A nanobody against a bacterial methyltransferase DNA binding domain

A phenylalanine sat on one helix of the target, an aromatic ring amid a run of acidic side chains. The target was a bacterial methylated-DNA-[protein]-cysteine S-methyltransferase DNA binding domain-containing protein, and the binder placed against this helix was a 126-residue nanobody. Every structure and binding effect described here was predicted by computation, not measured.

Target sequence: MQPFTRAVIEQIKSIPPGKVMTYGGVAAAAGSPRAARQVVRILHSMSAKYELPWHRVVNAKGEIALHDDESRFLQQSLLEDEGVEIGIGGRIDLAVYGI

Starting nanobody: QVQLVESGGGLVQPGGSLRLSCAASGSIASGSIYGWYRQAPGKQRELVAHINSNGRTGYADSVKGRFTISRDNAKNTVYLQMNSLKPEDTAVYYCNEIRLSGGSDPYHFGRLKKSWGQGTQVTVSS

The two are predicted to dock like this:
Amino acid sequence: MQPFTRAVIEQIKSIPPGKVMTYGGVAAAAGSPRAARQVVRILHSMSAKYELPWHRVVNAKGEIALHDDESRFLQQSLLEDEGVEIGIGGRIDLAVYGI
Amino acid sequence: QVQLVESGGGLVQPGGSLRLSCAASGSIASGSIYGWYRQAPGKQRELVAHINSNGRTGYADSVKGRFTISRDNAKNTVYLQMNSLKPEDTAVYYCNEIRLSGGSDPYHFGRLKKSWGQGTQVTVSS
């Protein structure tokens, strides 16, 4: 496993319930601030294997950026069950819930 | 483990209505997400509707305005009210439950578990 990939996995695993990180924030914490697309690819390929809390990662606007309705609904539901408030359009207040 | 039992399926004319029930028993979780899915012959199982523990709902575009998902937490039962039924709604309808299991420690995350019922047949026939 590449060092960046391991660092991304560790950062995502460390997001506590009720908090979120952005894809760019994860990339920065993992040592490559411009690698947000690589974070998306790691989440896609490795979330099931490593049981990652993928639902805690959102885009820079605090929006859920998944392509399919089932995954978007599931992400919203998991975050709401952790106490995250999700506004109109699926937007999360990063000042309150972001880390 | 949760057990899910669907009921309320049957044969109905186009334009008719049916109400499906999904009774949950056994190990009931407070944060569970329930869904209705359907599978027509020769097709893949598809999402119909979801409801979360806070009552937020979601629907497939093909059923919006015609189907309503609801839950009665006192009865541990999830419903799908199906109105204005069409022949293309003919399918086996499955209830499912998704929960986060295993993680109770702030530094350990649970994993998603899906549980499925056995299905109930809905046939819309002119």

Numbering is sequential along each chain and follows no antibody scheme. At the start, the nanobody's framework and its three binding loops, CDR1 to CDR3, covered the target helix from E70 to D81, including the phenylalanine, F73. CDR3 also reached target E51 and P53. Each variant was made from the best design so far, called the working design.

The first change, L100I in CDR3, looked like an upgrade in the predictions. Leucine had grazed target E82, whereas isoleucine grazed target L78, and binder F109 gained contact with target H55. Branching nearer the backbone may have adjusted the loop, though such light contacts explain little. The change was kept.

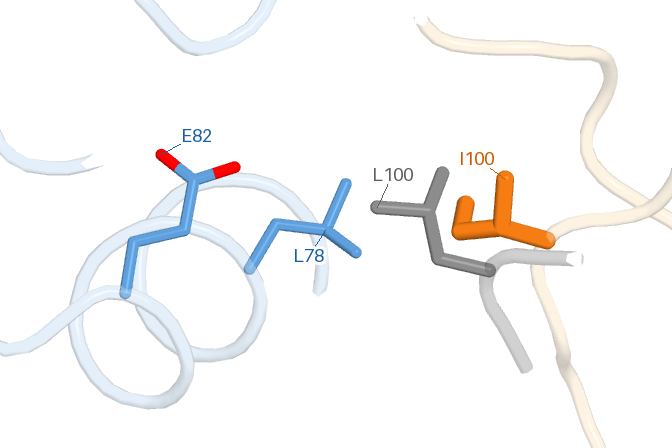
L100I is shown with the old side chain in gray, the new one in orange, and target L78 and E82 in blue. Each close-up shows one of several predicted models, with close polar atoms joined by dashes; the text counts only contacts that most of the models share.

Between the working design and a variant with G58Q in CDR2 plus H108S and K114R in CDR3, the better predicted binder was the variant. Glycine had hardly reached target F73, while glutamine lay against the ring and hydrogen-bonded to the backbone of target D69. Serine gained a hydrogen bond to target E51 where histidine had no steady partner, and arginine preserved lysine's salt bridge to target E70. The new polar contacts plausibly helped, but no single change could be credited. All three were carried forward.

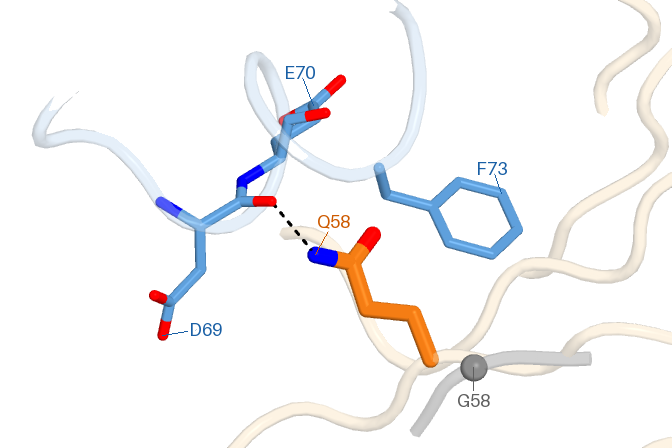
G58Q is shown with target D69, E70 and F73.

With G31L in CDR1 and F109Y in CDR3, the interface was predicted to bind far worse. Leucine rested against target D81, which glycine had only brushed. Tyrosine retained phenylalanine's contacts with target L52, P53 and H55 and hydrogen-bonded to target W54, but the backbone-to-backbone hydrogen bond with target E51 disappeared. Accommodating the hydroxyl may have pulled the loop out of register. Neither change was kept.

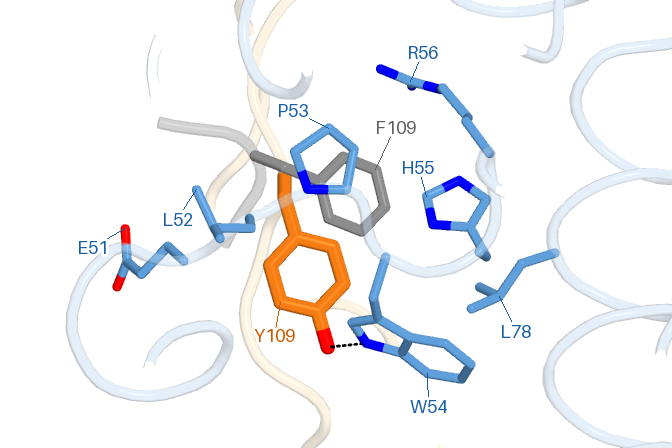
F109Y is shown with target E51 through R56 and L78.

G31L, now paired with K113T in CDR3, likely made a tighter binder, according to the modelling. Leucine again met target D81, and threonine lightly touched target E51 where lysine had no stable contact. The nanobody shifted, bringing binder I33 against target L74 and L78, a good match of aliphatic side chains. In this pose binder F109 lay along target S14 to P17, its backbone hydrogen-bonded to target K13 and R56. The gain may have come from this reseating as a whole. The variant became the working design.

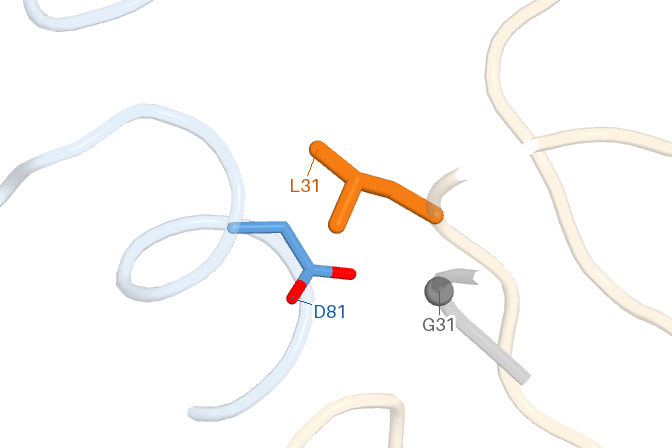
G31L is shown beside target D81.

Checked computationally, F109Y with T113R looked like a large downgrade. Arginine replaced threonine's light touch on target E51 with a salt bridge. Tyrosine still lay along target S14 to P17, but without the backbone hydrogen bonds to target K13 and R56. The added charge pair apparently could not make up for them, and the working design stood.

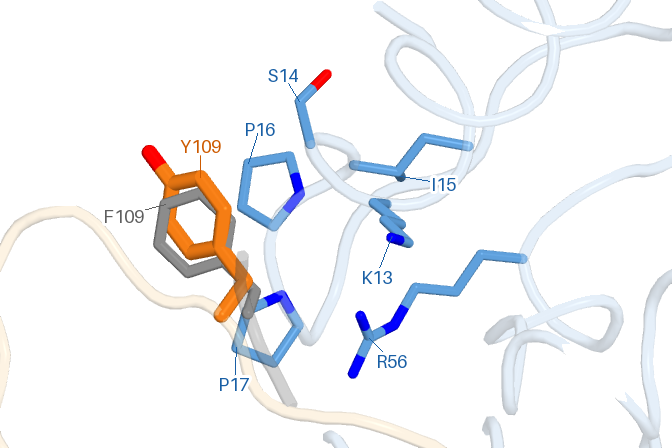
F109Y is shown with target K13 through P17 and R56.

Of the working design and a variant with the reversions Q58G and R114K, the working design was by far the better predicted binder. Glycine gave up the hydrogen bond to target D69 and most of the contact with target F73, while lysine failed to hold arginine's salt bridge to target E70. Binder N52 also lost its hold on target F73 and S77, suggesting a wider loosening along the helix.

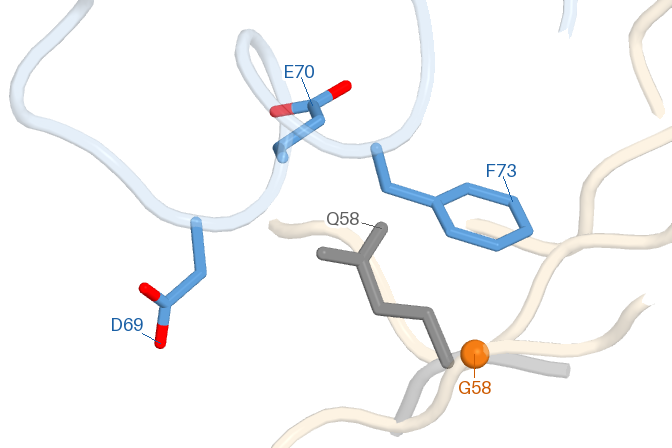
Q58G is shown with target D69, E70 and F73.

For T57Y in CDR2 with R111K in CDR3, computed binding was far worse. Tyrosine, like threonine, only skimmed target F73. Arginine had lain against target E51 and formed a salt bridge with it, whereas lysine found no steady partner, and binder F109 lost contact with target S14 to P16. Lysine keeps the charge but lacks arginine's reach and broad, flat tip, which may have mattered here. Both changes were dropped.

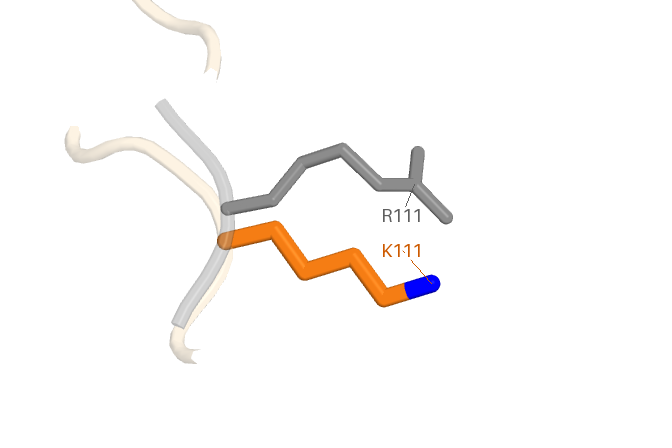
R111K is shown with the old binder laid onto the new pose and no target residue near enough to draw.

R56N in CDR2 with T113S in CDR3 was predicted to make a much looser binder. Binder R56 had both leaned on target F73 and paired with target E80, while the shorter, neutral asparagine scarcely reached that glutamate. Serine lost threonine's faint contact with target E51. Losing the arginine seemed the likelier cause, although the changes were not separated, and neither was retained.

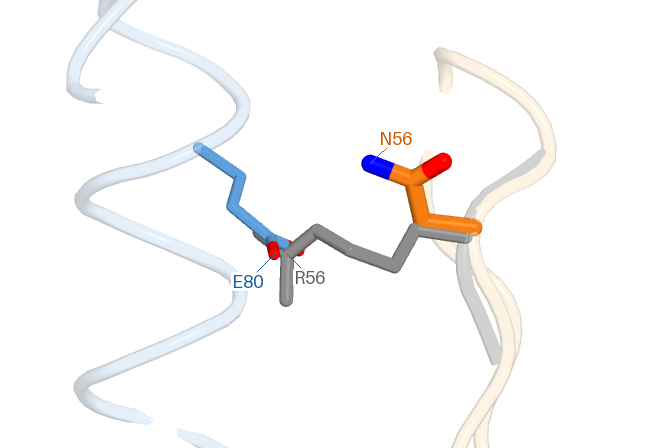
Binder R56N is shown near target E80, with the old binder laid onto the new pose.

In the calculations, binder R56F with Y107T in CDR3 looked like a severe downgrade. Beforehand, the arginine had engaged target F73 and E80, and the tyrosine had brushed target K13. The variant could not be placed reliably, so no new contacts could explain the result, though phenylalanine cannot form a salt bridge. The working design was unchanged.

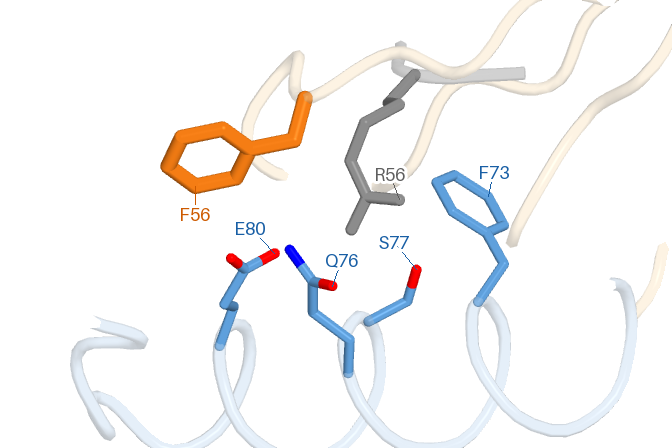
Binder R56F is shown with target F73, Q76, S77 and E80.

When Q58G with Y107T was set against the working design, the predictions strongly preferred the working design. Removing glutamine again cost the hydrogen bond to target D69 and the close fit against target F73. Threonine lost tyrosine's slight contact with target K13, and binder L112 lost its backbone hydrogen bond to target E51. Both returns to glycine had now fared badly, which pointed to a useful role for glutamine without isolating it.

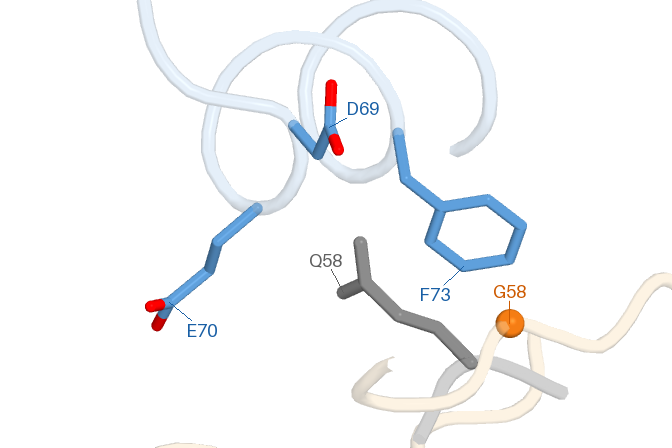
Q58G is shown beside target D69, E70 and F73.

With F109Y alone, the modelled interface bound far worse. Phenylalanine had lain along target S14 to P17. Tyrosine instead sat against target K13 and P53 and hydrogen-bonded to the backbone of target K13 and S14. Elsewhere, binder I33, H50 and I100 lost contact with target L78, L74 and H55, respectively. In this setting one added hydroxyl seemed enough to move the loop and disturb distant packing, and it was not kept.

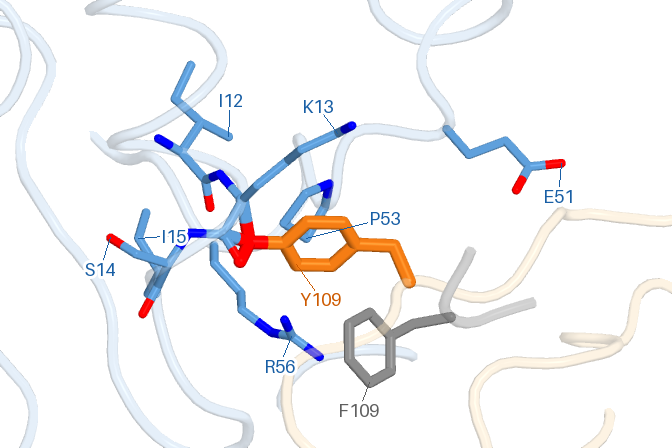
F109Y is shown with target I12 through I15, E51, P53 and R56, the old binder laid onto the new pose.

N54S in CDR2 with S108K in CDR3 was expected to loosen binding greatly. Serine hydrogen-bonded to target E80, which asparagine had only grazed, while binder position 108 traded a faint contact with target K13 for one with target E51. The pose shifted, taking binder I33 off target L78 and binder H50 and I98 off target L74. The polar gain probably did not repay the lost hydrophobic contact. The variant was set aside.

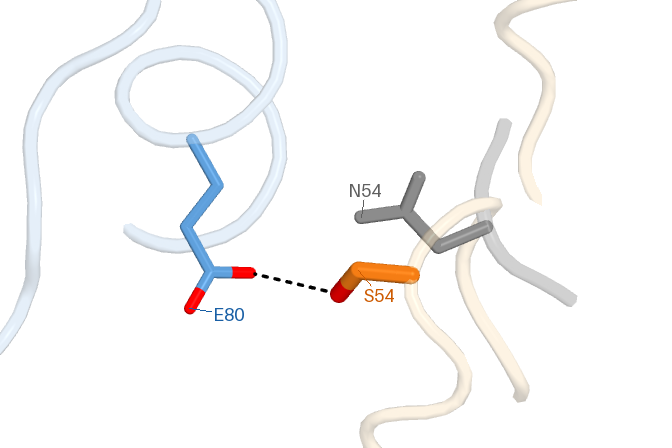
N54S is shown beside target E80.

Y107L with F109Y looked like an upgrade when modelled. Leucine lightly touched target K13, as its predecessor had, and also target S14. This time binder Y109 kept phenylalanine's whole arrangement, lying along target S14 to P17 with backbone hydrogen bonds to target K13 and R56. Since F109Y alone had fared badly in the same working design, Y107L made the difference, perhaps by giving the loop room to settle. Whether leucine would have helped without Y109 was not tested. Both changes were carried forward.

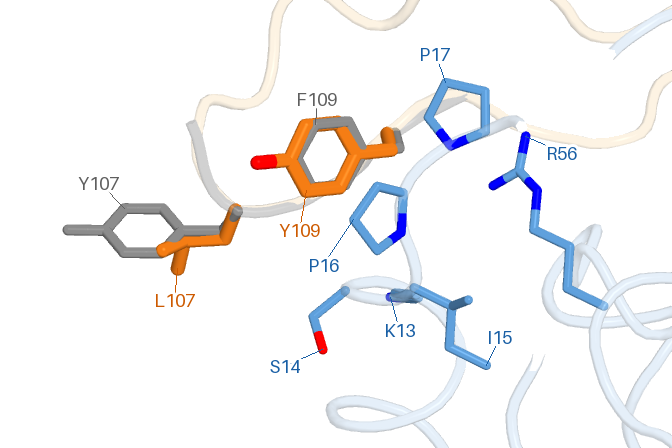
F109Y and Y107L are shown with target K13 through P17 and R56.

Between the new working design and a variant with I100T and T113H in CDR3, the better predicted binder was the working design. Threonine kept isoleucine's contact with target H55, reached target L78 and hydrogen-bonded to target E82, while histidine lost the light touch on target E51. However, binder Y109 lost its backbone hydrogen bonds, and binder R111 came close to target K13. Those losses and the repulsion between positive charges may have outweighed the gains.

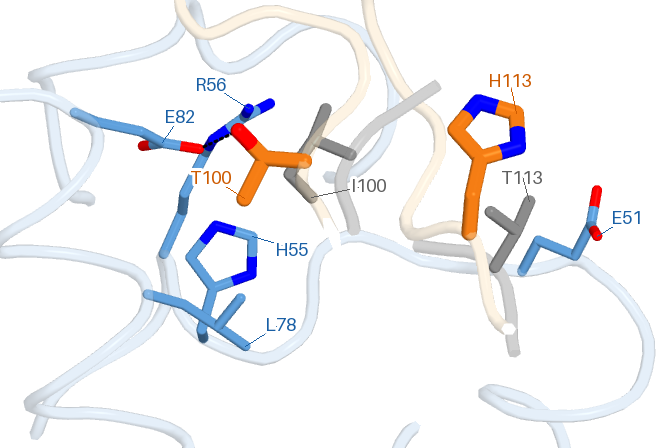
I100T and T113H are shown with target E51, H55, R56, L78 and E82.

For I33L in CDR1 with H50V in CDR2, the interface was computed to bind much worse. Isoleucine had covered target L74, S77 and L78, whereas leucine sat toward the start of the helix, on target E70, F73 and L74. Histidine had spanned those latter residues, but the smaller valine reached only the phenylalanine. The nanobody shifted, and binder Q58 lost its bond to target D69. Side-chain shape appeared to matter here beyond hydrophobicity, and both original residues stayed.

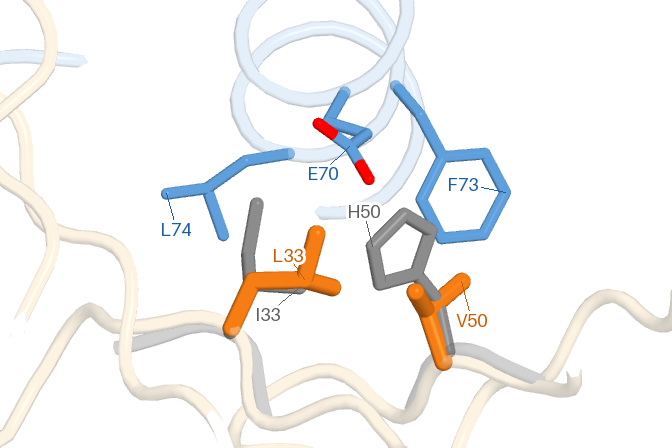
I33L and H50V are shown with target E70, F73 and L74, the old binder laid onto the new pose.

L31G in CDR1 with G110S in CDR3 likely made a far looser binder, by prediction. Glycine surrendered most of leucine's contact with target D81. Serine pressed against target P53, previously only brushed, and hydrogen-bonded to the backbone of target L52. Yet the pose moved, pulling binder I33 off target L74 and L78 and binder H50 off target L74. Again, new polar contacts seemed a poor exchange for covering these leucines, and the variant was dropped.

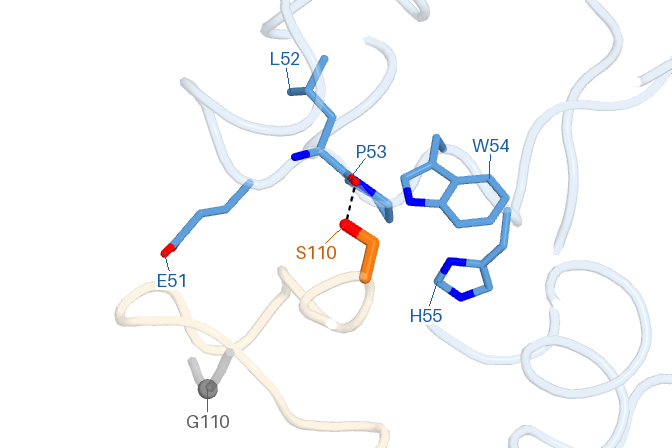
G110S is shown with target E51 through H55, the old binder laid onto the new pose.

N52K and N54D in CDR2, with R111D in CDR3, looked like a large downgrade in the predictions. Binder N52 had touched target F73 and hydrogen-bonded to target S77, binder N54 had grazed target E80, and binder R111 had paired with target E51. No dependable pose emerged, so the new contacts were unknown. Aspartates near those glutamates could be repelled, and lysine may have been too long for asparagine's place. None was kept.

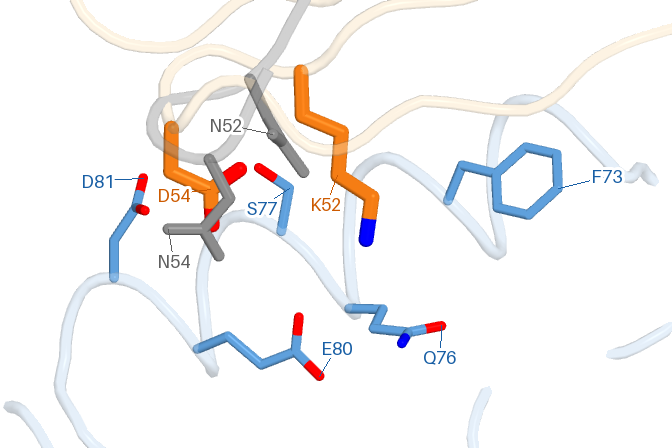
N52K and N54D are shown with target F73, Q76, S77, E80 and D81.

The best design overall was therefore the one formed by adding Y107L and F109Y. It carried G31L, G58Q, L100I, Y107L, H108S, F109Y, K113T and K114R, had a confidently modelled interface, and was predicted to bind far better than the start.

Final nanobody: QVQLVESGGGLVQPGGSLRLSCAASGSIASLSIYGWYRQAPGKQRELVAHINSNGRTQYADSVKGRFTISRDNAKNTVYLQMNSLKPEDTAVYYCNEIRISGGSDPLSYGRLTRSWGQGTQVTVSS

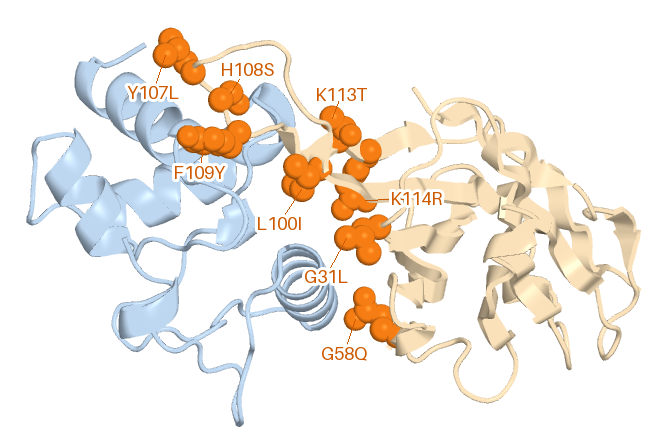
The whole final complex is shown with the target in pale blue, the binder in pale orange, and side chains that differ from the start as orange spheres.

The predictions favored a binder that covered target F73, L74 and L78 with closely fitting side chains, here binder I33, H50, I98 and L112, with binder L31 and I100 resting on target D81 and H55. Around that patch they favored hydrogen-bond donors, with binder Y37, N52, S53 and Q58 meeting target E70, S77, D81 and the D69 backbone, respectively. Arginines at binder positions 56 and 111 suited target E80 and E51. Binder position 109 did best as an aromatic residue lying along target S14 to P17 with its backbone hydrogen bonds intact, and tyrosine was favored there only alongside binder L107.

The predictions disfavored variants that replaced those arginines, returned binder position 31 or 58 to glycine, or gained polar contacts while uncovering the target's leucines or unseating the CDR3 backbone. Because most changes came in groups, these preferences were firmer for the combinations than for any single residue.